# Editing a nanobody against 7,8-dihydroneopterin aldolase

Target, 7,8-dihydroneopterin aldolase from Chloroflexota: MKSKKSDLIFLEGMRFYAFHGNNVEERTSGQPFVVDLEAKIDLLAAGISDNLSDTVSYTHLYKVVKSEMEASPKSLLESVANSIAQKILDSYPIDEIKVRLKKTNPPIKGACLSGAGVEVVRVRTGHQDSAPAKPLLL

Starting nanobody, numbered sequentially along the chain: QVQLQESGGGLVQPGGSLRLSCAASGSPVSDLRMGWYRQPPGKQREWVATIFVGGNLKYADSVKGRFAISRDNAKNTVYLQMNDLKPEDTAVYYCNARRGRDESWGQGTQVTVSS

Backbone model:
Amino acid sequence: MKSKKSDLIFLEGMRFYAFHGNNVEERTSGQPFVVDLEAKIDLLAAGISDNLSDTVSYTHLYKVVKSEMEASPKSLLESVANSIAQKILDSYPIDEIKVRLKKTNPPIKGACLSGAGVEVVRVRTGHQDSAPAKPLLL
Amino acid sequence: QVQLQESGGGLVQPGGSLRLSCAASGSPVSDLRMGWYRQPPGKQREWVATIFVGGNLKYADSVKGRFAISRDNAKNTVYLQMNDLKPEDTAVYYCNARRGRDESWGQGTQVTVSS
């Protein structure tokens, strides 16, 4: 028996100009970035009720991404993508999120490519399915 | 570094109500994913309710409709209003706060529902 396909909310091609990177030129001059995300969340209840309260607004997800992309520059895209993912998981009832972050014109001498980046997948921890290995005794 | 202190537990008759409080220090509760967990006697800790940074609420099926989580940013405190209490709700209740990988727990407060 195959697993049930997961519902998701997505945002594609979110463009930002930012200063993330390990290279001096990246930190001082900046460059264009593109962010894509897929947020796994059960959409059945919202599909039946037609109520915004039963889903998560992609406008709110966009605002988190924008805030994190425009925060203080980081050296590693892994750090930025992880920060976006963790903030969204703390902010909204999303089970799993995939964040793809790329430089569309990376400063790689002589390279001919469409972009370079990272893709991270994060699952919300410490929610209803989690339990300690044993009771807390303190 | 977030520190949490629960209060408001006690002995209550079935059908009664209690309100638990979780006072936080070290971070505004508005920046934290806050939750309540409980550990019934002889059982593993189980999730009860969550309030997300964005304000969304989630509840375990066993408490839905009877319990309400809320927060008061001015007092830096999260609450669990527990109504229509049943003997099965007897447990140590723990407050939890999370920001990314950083997680904090309180010491717990005992709730006993008995005739």

Every structure and change in binding here was predicted, not measured.

## Design 1: Gly54Gln + Arg98Asp + Arg99Tyr

In CDR2, Gly54 formed a backbone hydrogen bond with the target's Ser91. In CDR3, Arg98 hydrogen-bonded to the target's Thr125, while Arg99 grazed its Asp90.

In predicted binding, these edits made the nanobody far inferior to the parent sequence. No reliable pose emerged. Losing Arg98's bonds or crowding position 54 could each have contributed.

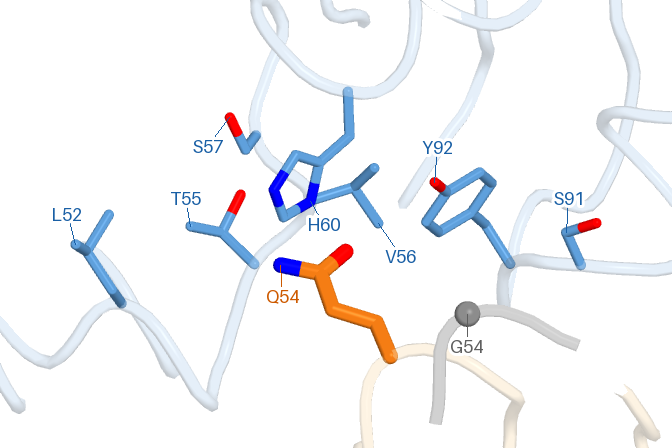
Gly54Gln near the target's Ser91 and Tyr92, with the old side chain gray, the new one orange and target residues blue. The close-ups each come from a single predicted structure, whose polar contacts are dashed; the discussion ignores those that don't recur across predictions.

## Design 2: Arg33Lys + Gly55Arg

Arg33, in CDR1, formed a salt bridge with the target's Asp90 and hydrogen bonds to its Leu89 and Thr125 backbones. Gly55, in CDR2, brushed the target's Ser91.

My read of the prediction was a probable large loss in affinity. The complex could not be modelled confidently. Lysine keeps the charge but not arginine's broad hydrogen-bonding head, although the added bulk at 55 may also have been responsible.

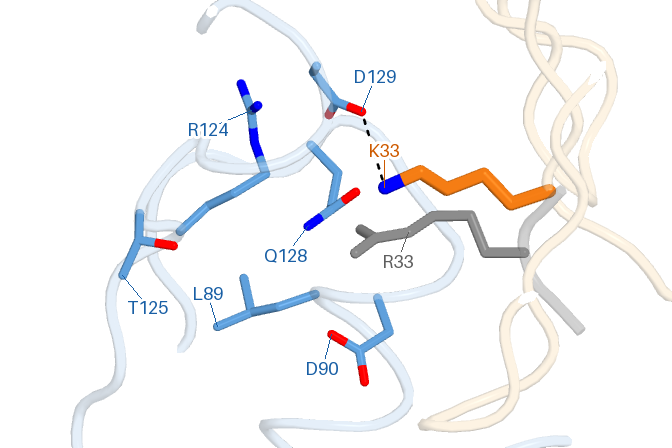
Arg33Lys beside the target's Leu89, Asp90, Arg124 and Thr125.

## Design 3: Val53Ala + Arg99Leu

Val53, in CDR2, rested against the target's Asp90 and Ser91 and made a backbone hydrogen bond with Asp90. Arg99 lay at the interface's edge.

The predicted outcome was no real change in binding, and the parent sequence stayed. Ala53 kept the backbone bond and Ser91 contact, and Leu99 remained peripheral. Packing against the target's Asp90 loosened and framework Trp47 left the target's His127, apparently at little cost.

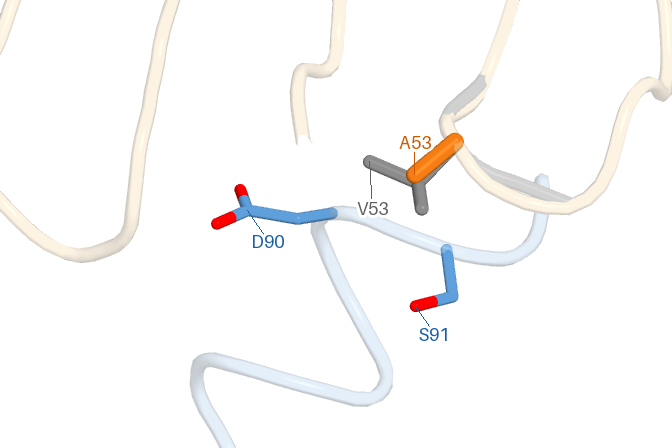
Val53Ala next to the target's Asp90 and Ser91.

## Design 4: Phe52Ile

Phe52, in CDR2, lay against the target's Ser91, Tyr92, Pro93 and Arg124.

This edit was predicted to leave the nanobody a far weaker binder than the parent sequence. It gave no trustworthy pose. Isoleucine is also hydrophobic, so the site probably needed the ring's broad, flat surface.

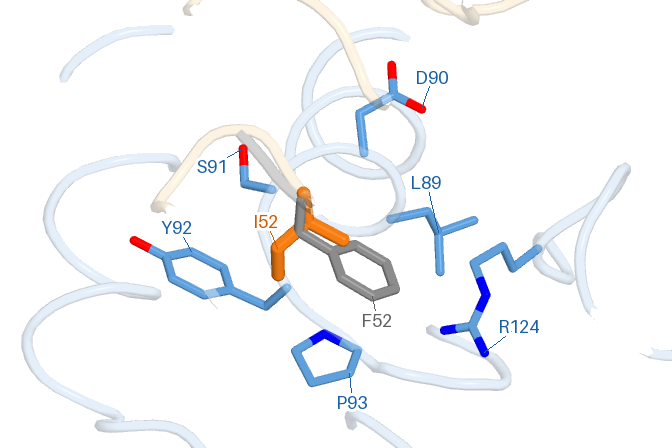
Phe52Ile, overlaid on the parent's pose, with the target's Ser91, Tyr92, Pro93 and Arg124.

## Design 5: Gly54Ala + Asp102Asn

Gly54 held the target's Ser91 through backbone alone, and Asp102, in CDR3, had no lasting target contact.

I read this pair as a probable gain in computed affinity, and it became the parent sequence. Ala54 kept the bond and reached the target's Tyr92, while Asn102 stayed clear and framework Arg45 left the target's Pro132. The methyl group may have filled a small gap, but removing a negative charge could also have helped.

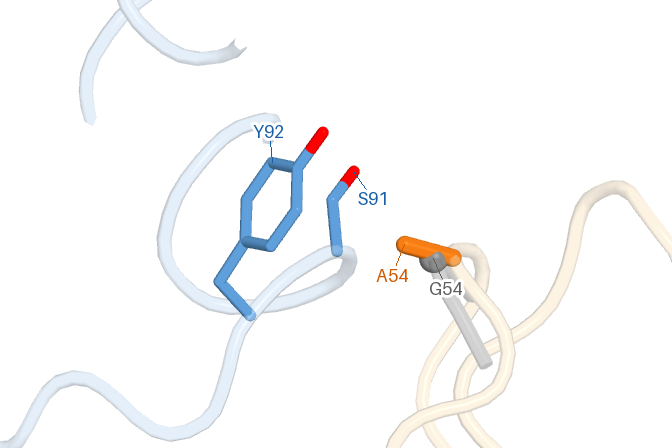
Gly54Ala beside the target's Ser91 and Tyr92.

## Design 6: Ala54Gly + Asn56Arg + Arg99Lys

Ala54 touched the target's Tyr92, Asn56 in CDR2 leaned on its Pro93, and Arg99 skimmed its Asp90.

The computed outcome was a large loss of binding. The binder's placement became uncertain. Glycine had been tolerated at 54 before, so suspicion fell mostly on a long, charged arginine beside the target's nonpolar Pro93.

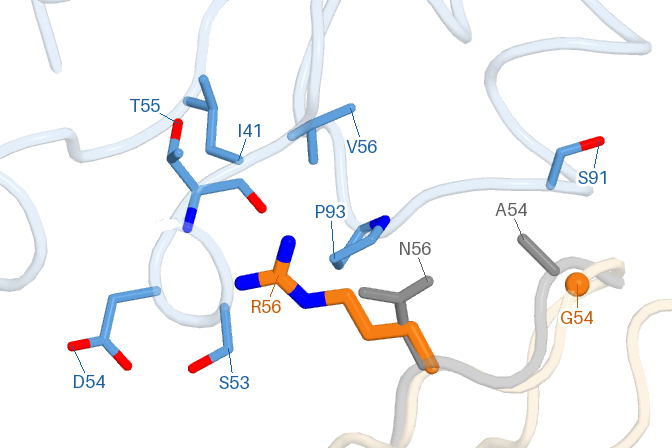
Asn56Arg + Ala54Gly, overlaid on the parent's pose, near the target's Thr55, Val56, Ser91 and Pro93.

## Design 7: Asn56Tyr

Asn56 touched only the target's Pro93.

In modelled binding, tyrosine made the nanobody superior to the parent sequence, and it was carried forward. Tyr56 nestled against the target's Val56, Tyr92 and Pro93 and hydrogen-bonded to its Thr55 backbone. Ala54 also settled against the target's Ser91. A ring with a polar tip seemed well suited to a nonpolar patch bordered by exposed backbone.

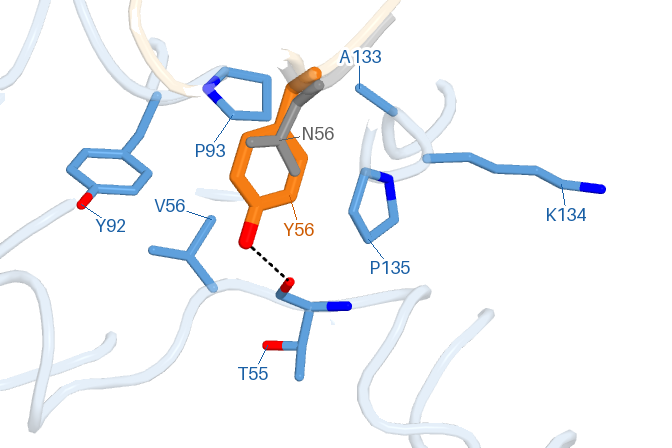
Asn56Tyr among the target's Thr55, Val56, Tyr92 and Pro93.

## Design 8: Ala54Gly + Tyr56Asn

Ala54 contacted the target's Ser91 and Tyr92, while Tyr56 spanned its Thr55, Val56, Tyr92 and Pro93.

My reading of these reversions was a probable loss in predicted affinity. The pose moved, Gly54 kept just its backbone bond, and Asn56 reached only the target's Pro93. The loss likely reflected the surrendered packing and Thr55 bond.

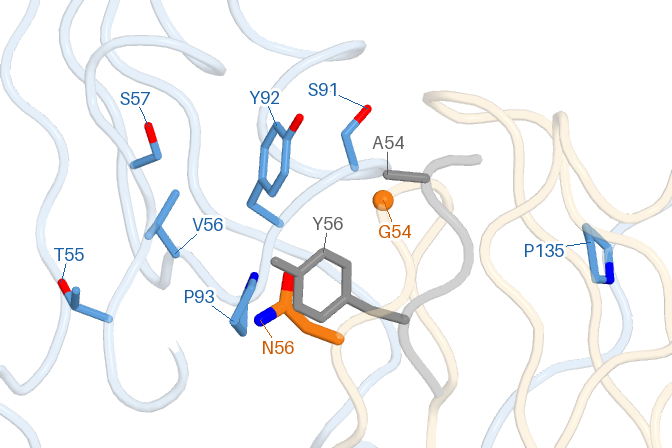
Tyr56Asn + Ala54Gly near the target's Thr55, Val56, Ser91, Tyr92 and Pro93.

## Design 9: Phe52Arg + Tyr56Gln

Both CDR2 rings, Phe52 and Tyr56, bore on the target's Tyr92 and Pro93.

The predicted result was a steep loss of binding. No dependable complex was obtained. Flexible polar chains probably covered this patch poorly, and Arg52 may have been repelled by the target's Arg124.

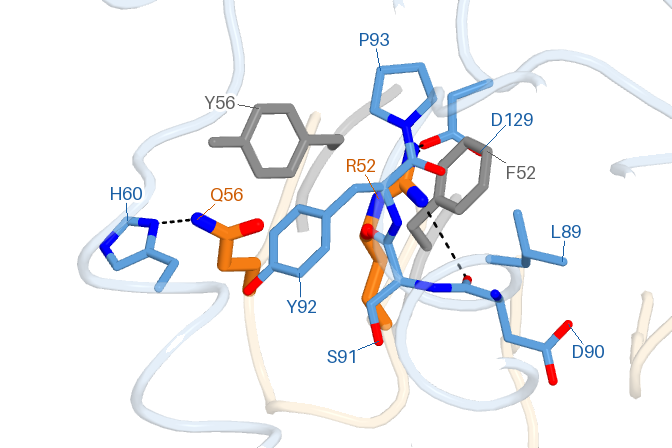
Phe52Arg + Tyr56Gln around the target's Asp90, Ser91, Tyr92 and Pro93.

## Design 10: Pro28Leu + Lys58Ile + Arg101Glu

Pro28, in CDR1, made no steady contact. Lys58, in CDR2, touched the target's Pro93 and sat near its positively charged Arg124. Arg101, in CDR3, grazed the target's Gln86.

With these edits, the nanobody was predicted to bind better than the parent sequence, which it replaced. The pose shifted, and Arg98 gained packing against the target's Thr125. Leu28 stayed away from the target, and Ile58 and Glu101 made only glancing contacts. Relief of repulsion at 58 was a plausible reason, though no edit was tested alone.

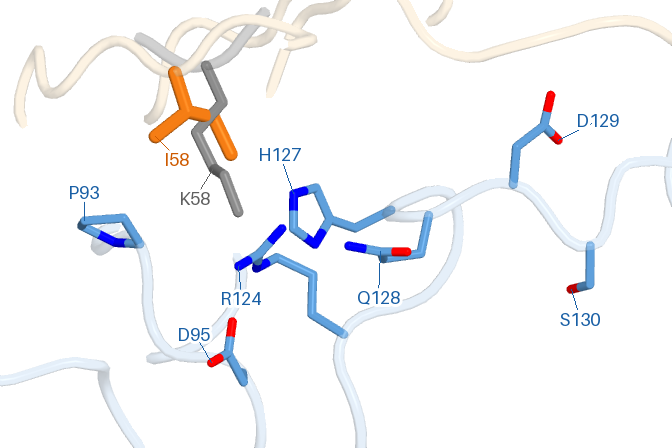
Lys58Ile near the target's Pro93, Arg124 and His127.

## Design 11: Ala54His + Tyr56Ser + Arg99Tyr

Ala54 fitted against the target's Ser91 and Tyr92, Tyr56 covered the adjoining patch, and Arg99 brushed the target's Asp90.

I took this as a probable large drop in modelled affinity. Ser56 retained only the target's Pro93. His54 kept the backbone bond and Tyr92 contact but lost packing against Ser91, and Tyr99 stayed marginal. Losing the ring at 56 likely contributed heavily.

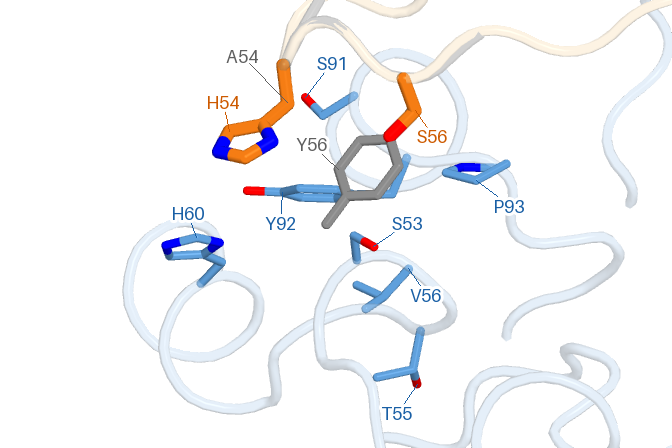
Tyr56Ser + Ala54His near the target's Thr55, Val56, Ser91, Tyr92 and Pro93.

## Design 12: Phe52Val + Gly100Ala

Phe52 stretched from the target's Ser91 to its Arg124, and Gly100, in CDR3, hydrogen-bonded through its backbone to the target's Asp90.

The modelled outcome was a loss of binding. Val52 fell short of the target's Pro93 and Arg124, probably outweighing Ala100's new contact with the target's Gln86. The contacts did not explain why this pair suffered less than Phe52Ile.

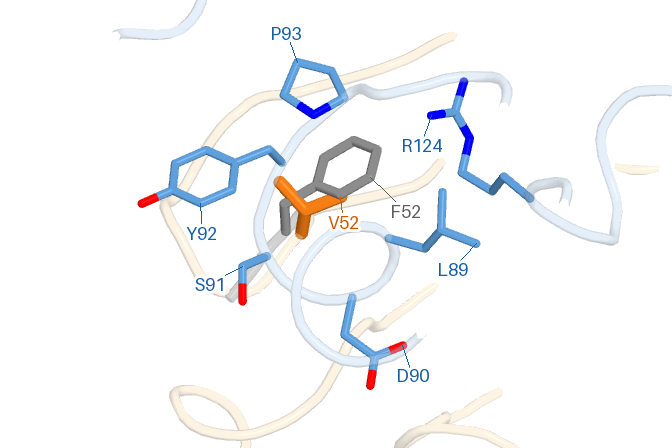
Phe52Val beside the target's Ser91, Tyr92, Pro93 and Arg124.

## Design 13: Arg33Leu

Arg33 formed its salt bridge with the target's Asp90, while lying close to the target's like-charged Arg124.

Leucine was predicted to make the binder inferior to the parent sequence. Leu33 still touched the target's Asp90, but the pose shifted, and framework Tyr37 and Arg98 lost hydrogen bonds to the target's Gly126 and Thr125, respectively. The salt bridge seemed worth more than the repulsion cost.

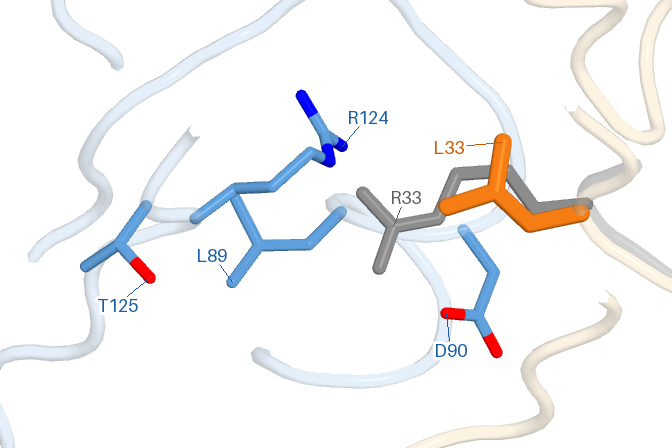
Arg33Leu near the target's Asp90, Arg124 and Thr125.

## Design 14: Arg99His

Arg99 made only a passing contact with the target's Asp90.

My read was probably no real difference in predicted affinity, so the parent sequence was retained. His99 was equally peripheral, although the pose shifted. Despite the nearby acid, this arginine apparently contributed little.

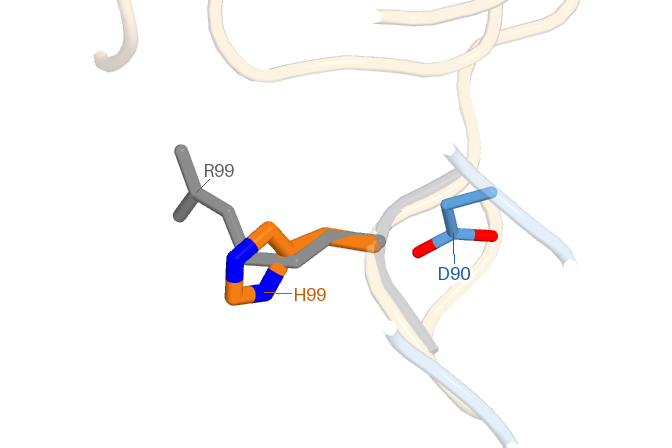
Arg99His beside the target's Asp90.

## Design 15: Phe52Leu + Tyr56Asp + Glu103Thr

Phe52 and Tyr56 flanked the target's Tyr92 and Pro93, whereas Glu103, in CDR3, had no persistent contact.

The expected outcome was a severe loss of binding. Leu52 lost the target's Ser91 and Arg124, Asp56 reached only its Pro93, and Thr103 remained uninvolved. Removing both rings and putting a charge by a nonpolar patch probably explained the decline.

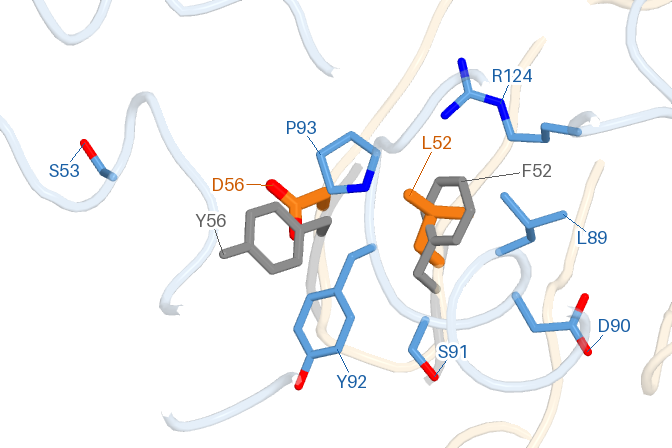
Phe52Leu + Tyr56Asp around the target's Ser91, Tyr92, Pro93 and Arg124.

## Design 16: Arg33Trp

Arg33 sat against the target's Asp90 and Arg124, pairing with the acid.

In computed binding, tryptophan made the nanobody far inferior to the parent sequence. Trp33 touched both residues but offered no salt bridge. The pose moved, Tyr37 lost packing against the target's Gly126, and Arg98 lost its bond to the target's Thr125. The rigid ring's bulk may explain why it fared worse than leucine.

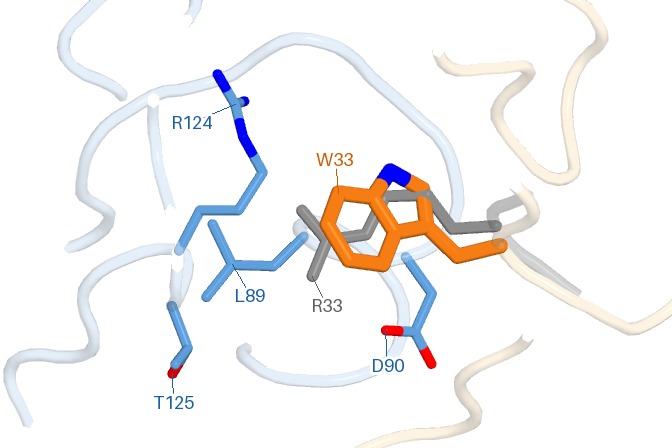
Arg33Trp with the target's Asp90, Arg124 and Thr125.

## What this target wants from a binder

The best was design 10, carrying Pro28Leu + Gly54Ala + Asn56Tyr + Lys58Ile + Arg101Glu + Asp102Asn. It was predicted to bind far better than the start, with a confidently modelled interface.

Its sequence: QVQLQESGGGLVQPGGSLRLSCAASGSLVSDLRMGWYRQPPGKQREWVATIFVAGYLIYADSVKGRFAISRDNAKNTVYLQMNDLKPEDTAVYYCNARRGENESWGQGTQVTVSS

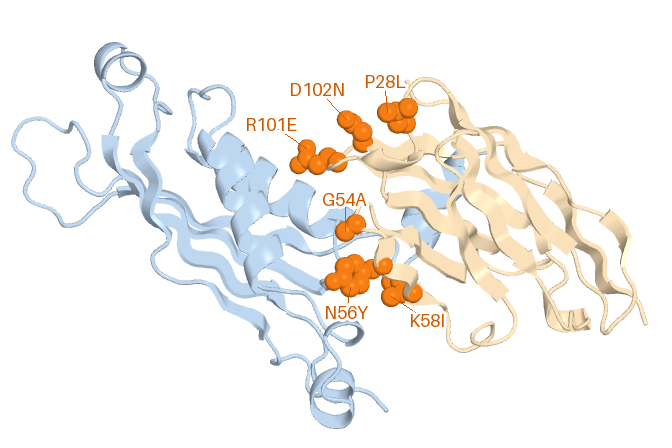
The final complex, with the target pale blue, the binder pale orange and side chains differing from the start as orange spheres.

The predictions favored aromatic rings at binder positions 52 and 56, covering the target's Tyr92 and Pro93, with Tyr56 also bonding to the target's Thr55 backbone. They favored Arg33 opposite the target's Asp90. Small residues at 53 and 54 suited the backbone bonds to the helix end at the target's Asp90 and Ser91. Tyr37, Arg98 and Gly100 supplied further hydrogen bonds, though none was edited alone.

Position 99 appeared tolerant, and an uncharged residue at 58 may help near the target's Arg124. The predictions argued against replacing either ring with an aliphatic or polar side chain, against giving up Arg33, and more tentatively against bulk at 54 or 55.